# Editing a nanobody against a bacterial universal stress protein

The surface that this nanobody covered on its target, a bacterial universal stress protein, had two parts. One was a helix face that mixed charged, polar and hydrophobic side chains. The other was the end of a neighboring helix and the loop leading out of it.

Target sequence: MRNKDILWPTDFSDTAANALRYAIEMANLYHVGLRILHVVDQPIGDENYQLLIITPEELAQTMEKAAAEKMHELLAKLNSPLKIETVIRRGDAVEEILAEAESADVGMIVIASHGRSGLAHFLSTNVAEAVANKARCPVLVVK

Starting nanobody: QVQLQESGGGLVQAGGSLRLSCAASGNPFDLDDMGWYRQAPGKEREFVAAIFFLGTTRYADSVKGRFTISRDNAKNTVYLQMNSLKPEDTAVYYCASGLYPYWGQGTQVTVSS

Here is the predicted structure of the unmutated complex.
Amino acid sequence: MRNKDILWPTDFSDTAANALRYAIEMANLYHVGLRILHVVDQPIGDENYQLLIITPEELAQTMEKAAAEKMHELLAKLNSPLKIETVIRRGDAVEEILAEAESADVGMIVIASHGRSGLAHFLSTNVAEAVANKARCPVLVVK
Amino acid sequence: QVQLQESGGGLVQAGGSLRLSCAASGNPFDLDDMGWYRQAPGKEREFVAAIFFLGTTRYADSVKGRFTISRDNAKNTVYLQMNSLKPEDTAVYYCASGLYPYWGQGTQVTVSS
């Protein structure tokens, strides 16, 4: 774990933010950096783009720019002695979270879980469960 | 609206001690992570100490072993106990929240040789 950052994936929701306090504390406890990841999960080739005046690549670039702006806003809200790095990836959330954890050789993933019946989601619960099941590093799931 | 108010600053001889307090009013969520920063005249503001949600503490190398951060959640107050003070500790000390960075107005600490 020494010299290995804590990875916090976020969709910028309040639920994801519940995990942030634990990620910050773990990074400070172990004297490591915090790596903040957002995955833009709108795939290239979406057929709906043909009803718009922009291409799938232009749409993806617009979404990445919006994500970068939200990331800068998030960083501006933090008072922290940590080294913080931000990453935006394009693709499937589970695949890109695992890829970032491996490529950056992170020491731990701290990820939120939504166990909500009202949302029936599946997506939030599935992402955290799949990451916990497949990651090669420790995963802290915050409920 | 969160408001942070520092107190306890003043003039002290080198080797002496001071205890700073930071009283918070408003949203209790902003007390989860709290910290102290300082700024000497003509210098950039620097990190001093922080206390986190689960009780972890962090200190700048320059104050480690001399300063202790603590808090009293019942009073919504964070403390900085400063021992073995040195002239280079002279600065305005600010408390701040870790998220939605609210800042206090600052309290002057002056350490004479």

Residues are numbered sequentially along each chain, not by an antibody scheme. Nothing was measured in a laboratory: both the structures and the effects of the edits were computed.

In the starting model, the binder's CDR2 loop lay across the target helix, touching R21, Y22, I24, E25, N28 and L29, while D32 of CDR1 formed a salt bridge with target R21. CDR3 and nearby framework residues met target K77, N79 and P81. Each step applied a pair of edits to the running best, initially this design.

## Step 1: G55→R and G98→I

With G55→R in CDR2 and G98→I in CDR3, predicted affinity rose. I98 kept the glycine's backbone hydrogen bond with target N79 and added packing against N79 and S80. R55 only grazed target E25, without the backbone bond that G55 had made. Elsewhere, binder D33 gained a salt bridge with target R21, and binder Y37 and Y100 gained hydrogen bonds to target N79.

The extra packing makes isoleucine the likelier contributor, although the edits were not separated. Both were carried into the running best.

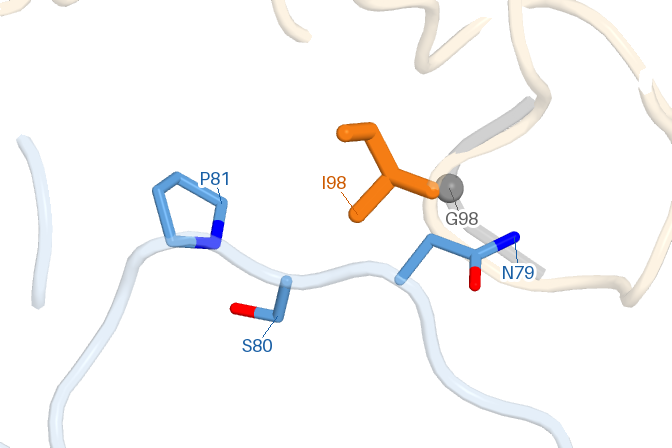
G98→I beside target N79, S80 and P81, with the old side chain gray, the new one orange and target residues blue, as in all the close-ups. Here and below, any dashes link polar atoms that lie close in one sampled model; some don't hold up in repeat predictions, and the text doesn't count them.

## Step 2: L99→F and Y100→F

The CDR3 edits L99→F and Y100→F made the modelled interaction much weaker. L99 had packed against target L20 and R21, and phenylalanine reached I24 and L78 as well. Position 100 kept its backbone bond to target N79. These contacts did not explain the loss, but they showed that touching more residues need not mean a better fit. The pair was dropped.

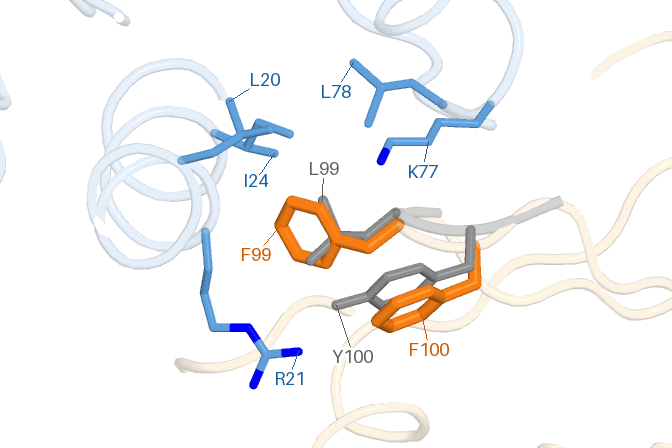
L99→F and Y100→F with target L20, R21, I24, K77 and L78.

## Step 3: F52→G and P101→T

Predicted affinity fell steeply with F52→G in CDR2 and P101→T in CDR3. The F52 ring had spanned both parts of the site, resting on target I24, E25, N28 and P81, whereas glycine scarcely reached E25. T101 still packed against target K77. Binder R58 picked up target L82, but D32 and D33 lost their salt bridges to target R21, and T56 its bond to target N28. Removing the central ring probably loosened the surrounding interface. Neither edit was kept.

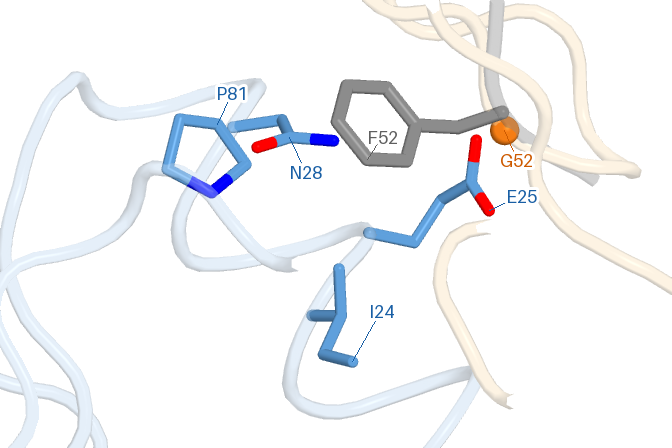
F52→G with target I24, E25, N28 and P81.

## Step 4: T56→I and Y102→F

Together, T56→I in CDR2 and Y102→F in CDR3 were predicted to weaken binding. The T56 hydroxyl had hydrogen-bonded to target E25 and N28. Isoleucine kept the backbone bond and added packing on target L29, but could not replace that hydroxyl. Binder F52 also lost target P81 and T57 lost its bond to target N28, while R58 gained target H31. Since position 102 only brushed target N79 either way, the missing polar contacts were the likelier cause. The running best stood.

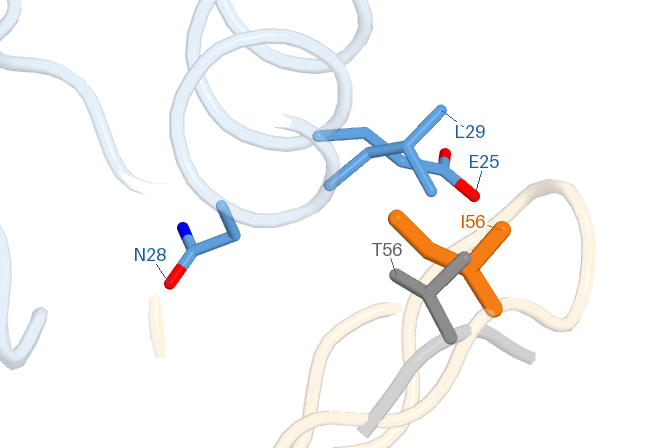
T56→I with target E25, N28 and L29.

## Step 5: T56→E and P101→N

The modelled interaction became far weaker after T56→E and P101→N, and the binder could no longer be placed reliably. Glutamate at 56 would put a negative charge beside target E25, where threonine had offered a hydrogen bond. Asparagine would remove the rigid proline ring that lay against target K77. Charge repulsion was a plausible but unproven cause, and both edits were discarded.

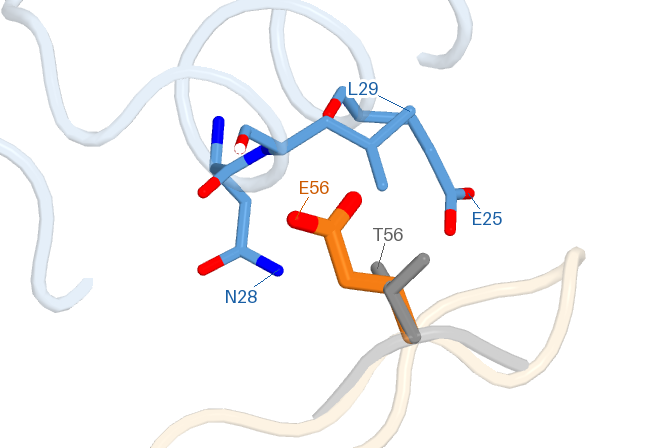
T56→E laid onto the earlier design's pose, with target E25, N28 and L29.

## Step 6: D33→T and R58→N

Combining D33→T in CDR1 with R58→N in CDR2 sharply lowered predicted affinity. D33 had formed a salt bridge with target R21 while sitting near the like charge of E25. R58 had hydrogen-bonded to target N28 and packed on P81. The variant had no dependable pose, so the loss could not be traced to either edit. The running best was unchanged.

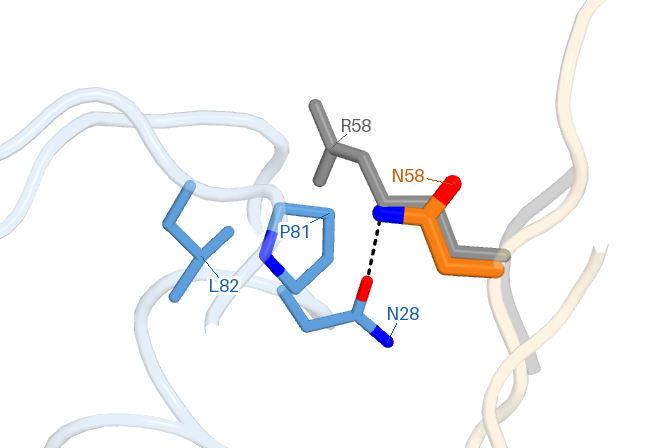
R58→N with target N28, P81 and L82.

## Step 7: F29→W and F53→L

Predicted affinity fell when F29→W in CDR1 was paired with F53→L in CDR2. F29 had only grazed target R21, and tryptophan found no lasting contact. L53 retained the packing on target R21 and Y22 and the backbone bond to E25. Nearby, binder F52 lost target P81 and R58 gained target L82. A flat ring may cover arginine and tyrosine better than leucine does, though the contacts barely distinguished them. The pair was set aside.

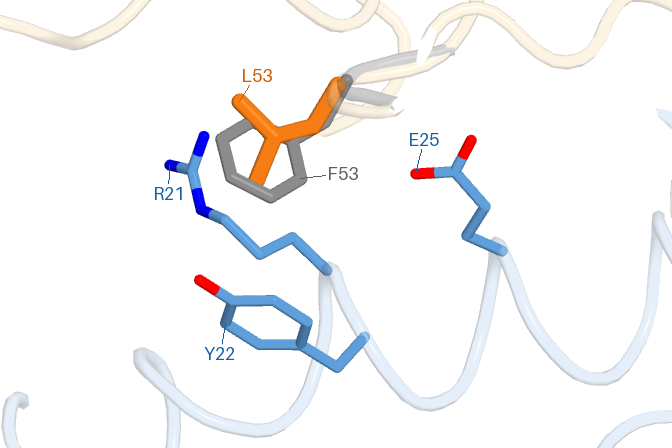
F53→L with target R21, Y22 and E25.

## Step 8: R58→E and Y100→F

R58→E with Y100→F was predicted to weaken binding greatly, leaving no trustworthy pose. Glutamate reversed the charge of a side chain that had met target N28 and P81, on a helix face already bearing E25. Y100 had bonded to target N79 through its backbone, which phenylalanine could also do. Y100→F had now appeared in two large losses, but never alone. Neither edit went forward.

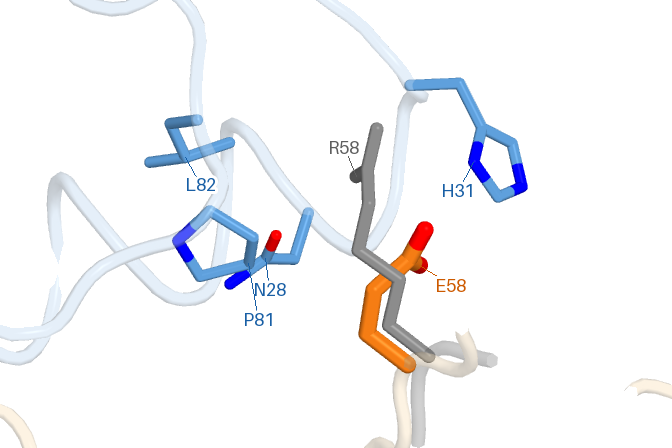
R58→E with target N28, H31, P81 and L82.

## Step 9: F53→Y and L54→H

The adjacent CDR2 edits F53→Y and L54→H caused a large fall in predicted affinity, and the binder's position became uncertain. F53 had covered target R21 and Y22, L54 had packed on target E25, and both backbones had bonded to E25. The new side chains were more polar, and burying them without hydrogen-bond partners may have been costly. The running best stayed as it was.

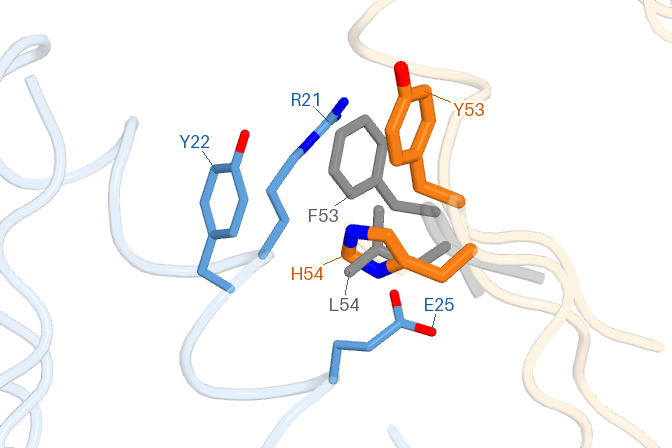
F53→Y and L54→H laid onto the earlier design's pose, with target R21, Y22 and E25.

## Step 10: T56→E and L99→W

With T56→E and L99→W, the modelled interaction was again much weaker, with no reliable pose. Glutamate once more replaced the hydroxyl facing target E25 and N28, while tryptophan added bulk where leucine had met target L20 and R21. Alongside steps 2 and 5, this suggested repulsion at 56 and limited room at 99, without isolating either. Both edits were dropped.

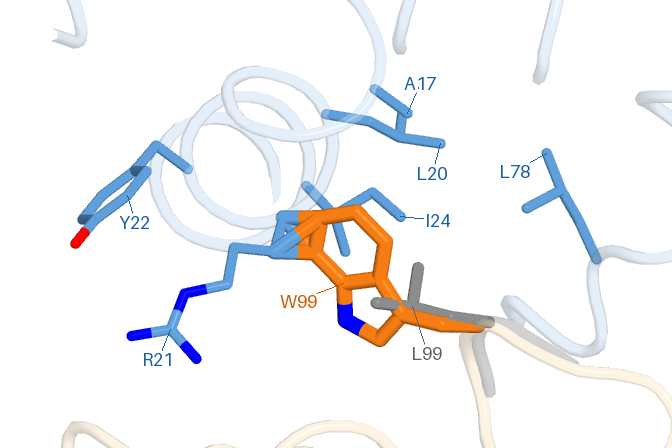
L99→W with target A17, L20, R21, Y22, I24 and L78.

## Step 11: D32→W and Y102→S

Predicted affinity dropped a long way with D32→W in CDR1 and Y102→S in CDR3. Aspartate had formed a salt bridge with target R21, which the uncharged tryptophan hardly touched. Position 102 remained marginal to target N79. The lost charge pair was the most direct explanation, although shrinking Y102 could also have affected the loop. The variant was discarded.

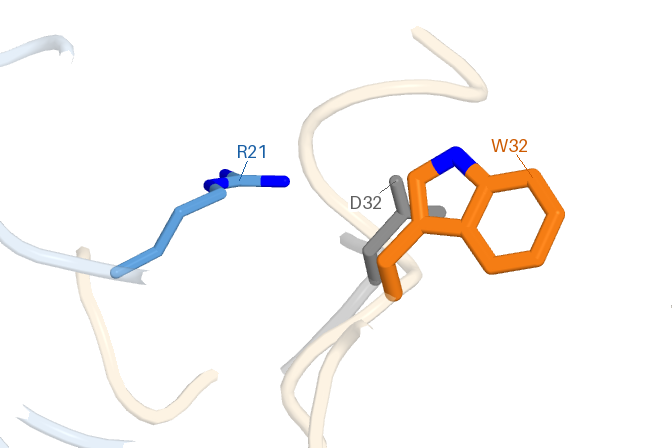
D32→W with target R21.

## Step 12: F53→K and P101→E

Introducing F53→K and P101→E made the modelled interaction far weaker and left the pose unresolved. Glutamate at 101 might seem a natural partner for target K77, but it cost the proline that had packed there. Lysine at 53 removed the ring from target R21 and Y22 and presumably brought a positive charge near that arginine. Neither edit was retained.

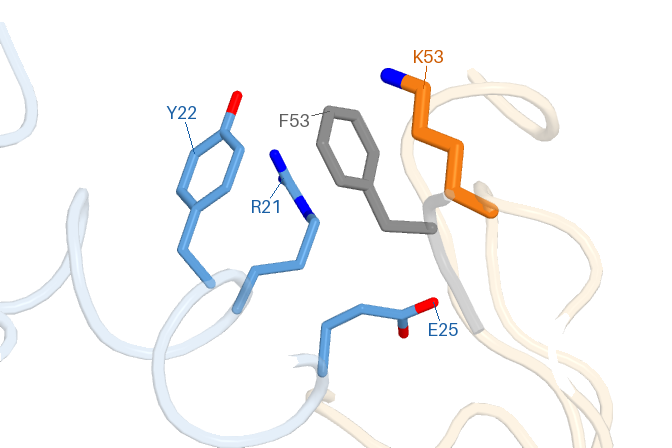
F53→K with target R21, Y22 and E25.

## Step 13: T57→Y and R58→F

The CDR2 edits T57→Y and R58→F were predicted to weaken binding. Y57 preserved the backbone bond to target N28. F58 still packed on target P81, but its ring could not make the hydrogen bond that arginine had made to N28. That polar contact therefore seemed worth having, and the running best remained in place.

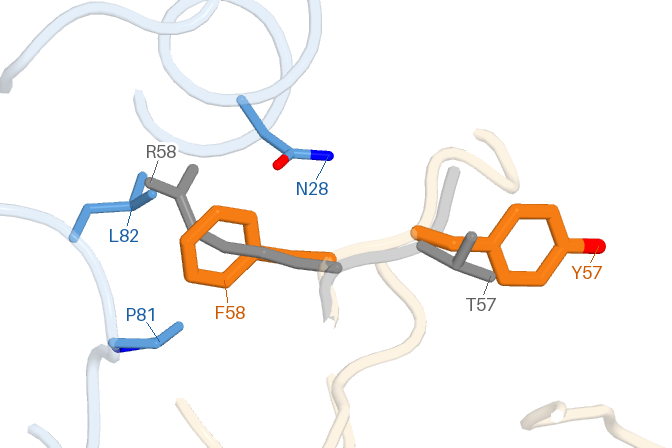
T57→Y and R58→F with target N28, P81 and L82.

## Step 14: T56→S and R58→N

The modelled interaction got stronger with T56→S and R58→N. Serine kept threonine's hydrogen bonds to target E25 and N28, and its packing extended to L29. Asparagine gave up arginine's contact with target P81 but kept a hydrogen bond to N28. Small, neutral hydrogen-bond donors appeared to suit this stretch of helix.

R58→N had also been part of the large loss in step 6, so that result probably reflected D33→T or the particular combination. S56 and N58 both entered the running best.

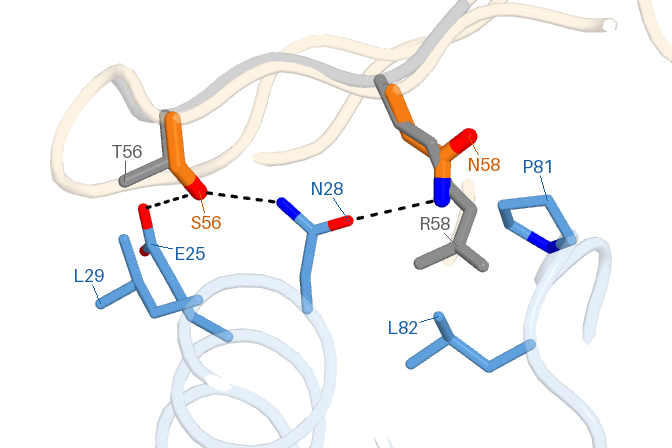
T56→S and R58→N with target E25, N28, L29, P81 and L82.

## Step 15: L54→Y and S97→R

Predicted affinity fell heavily after L54→Y in CDR2 and S97→R in CDR3, and no convincing pose emerged. L54 had packed on target E25 and bonded to it through the backbone, while the backbone of S97 had bonded to target N79. Such bonds require close approach, which either larger side chain could have obstructed. The pair was dropped.

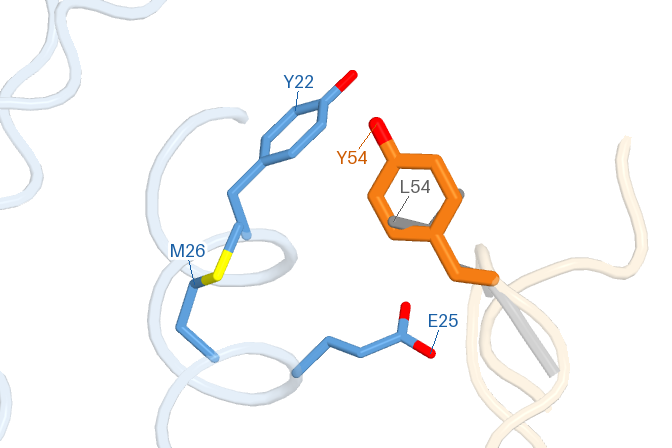
L54→Y with target Y22, E25 and M26.

## Step 16: F29→E and D33→Y

The CDR1 pair F29→E and D33→Y was predicted to weaken binding markedly. F29 had no stable target contact, and glutamate only skimmed target R21. D33, by now without its salt bridge, had sat near the like charge of target E25. Tyrosine packed on target R21 and hydrogen-bonded to its backbone, but CDR2 lost ground: F53 no longer packed on target Y22, R55 lost a backbone bond to target E25, and S56 lost its packing there. The bulky ring may have displaced that loop. Neither edit was kept.

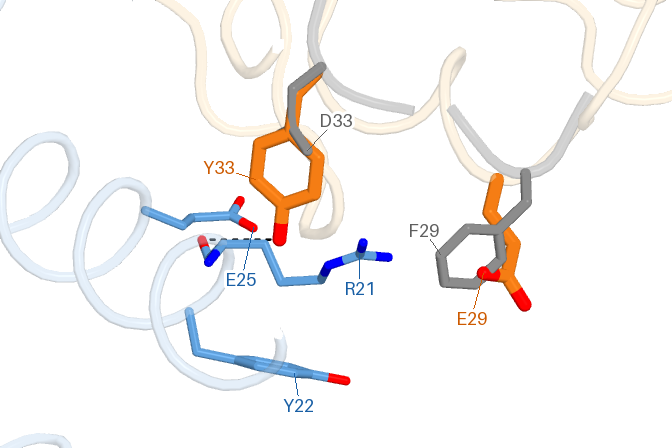
F29→E and D33→Y with target R21, Y22 and E25.

## Step 17: S97→N and P101→Y

With S97→N and P101→Y in CDR3, the modelled interaction got weaker. N97 maintained the backbone bond to target N79. Where proline had packed against target K77, tyrosine made only glancing contacts with A76, K77 and N79. The compact proline probably fitted better and may also have stiffened the loop. The running best did not change.

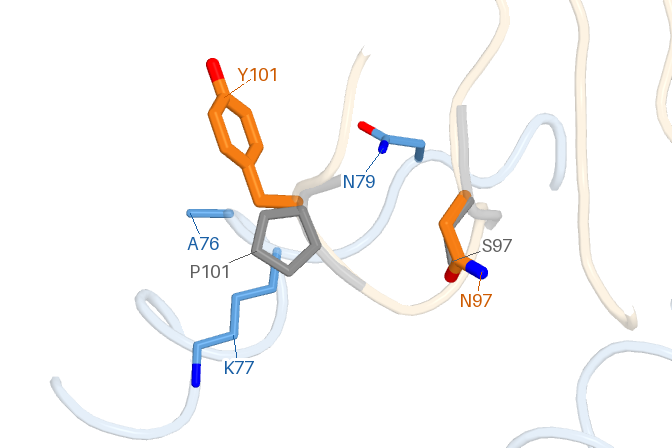
S97→N and P101→Y with target A76, K77 and N79.

## Step 18: D33→S and R55→G

D33→S and R55→G raised predicted affinity. Serine made no persistent target contact, but it removed the negative charge near target E25. Glycine, restored at 55, made the same backbone bond to E25 as arginine had, and binder L99 gained packing on target I24.

Relief of repulsion could not be the whole account of position 33, since neutral threonine and tyrosine had both appeared in large losses. A small, unbranched side chain may have mattered too, and glycine may have eased the CDR2 turn. Both edits were carried forward.

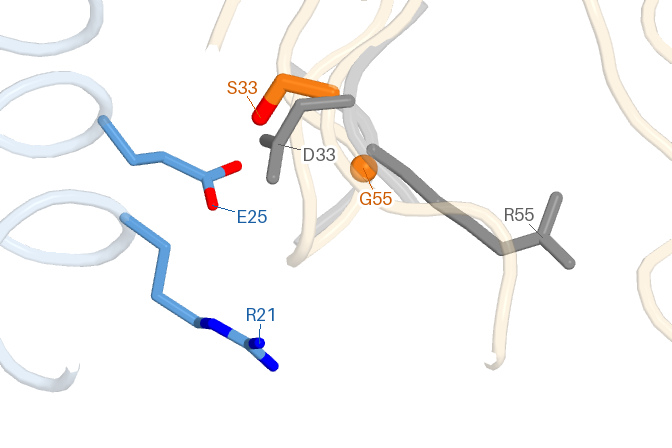
D33→S and R55→G with target R21 and E25.

## What this target wants from a binder

The design from step 18 was the best overall, with a confidently modelled interface and predicted affinity far above that of the start. It differed from the starting nanobody by D33→S, T56→S, R58→N and G98→I.

Final nanobody: QVQLQESGGGLVQAGGSLRLSCAASGNPFDLDSMGWYRQAPGKEREFVAAIFFLGSTNYADSVKGRFTISRDNAKNTVYLQMNSLKPEDTAVYYCASILYPYWGQGTQVTVSS

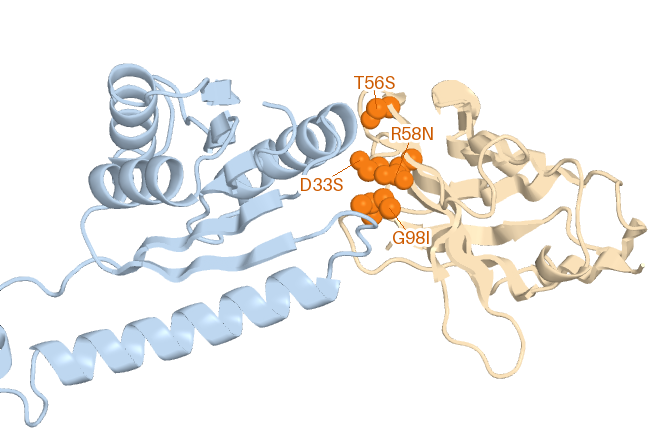
The whole final complex, with the target pale blue, the binder pale orange and the side chains that differ from the start as orange spheres.

Because edits came in pairs, preferences at single positions remain inferences. Along the target helix, the predictions favored a CDR2 that gripped E25 with the backbone of residues 53 to 56, with glycine sufficient at 55. Phenylalanines at 52 and 53 and leucine at 54 supplied the packing. Small polar side chains at 56 and 58, together with the backbone of 57, satisfied target N28. Target R21 was best met by aspartate at binder position 32, with a small serine at 33.

Toward the target loop, the predictions favored keeping the backbone bonds from binder 97, 98 and 100 to N79, supported by framework Y37 and W103. Isoleucine at 98 covered target N79 to P81, proline at 101 rested on K77, and leucine at 99 reached back to L20, R21 and I24.

The predictions argued against acidic side chains at 56 or 58, loss of the hydroxyl at 56, replacement of F52, F53, D32 or P101, and added bulk at 33, 54, 97 or 99.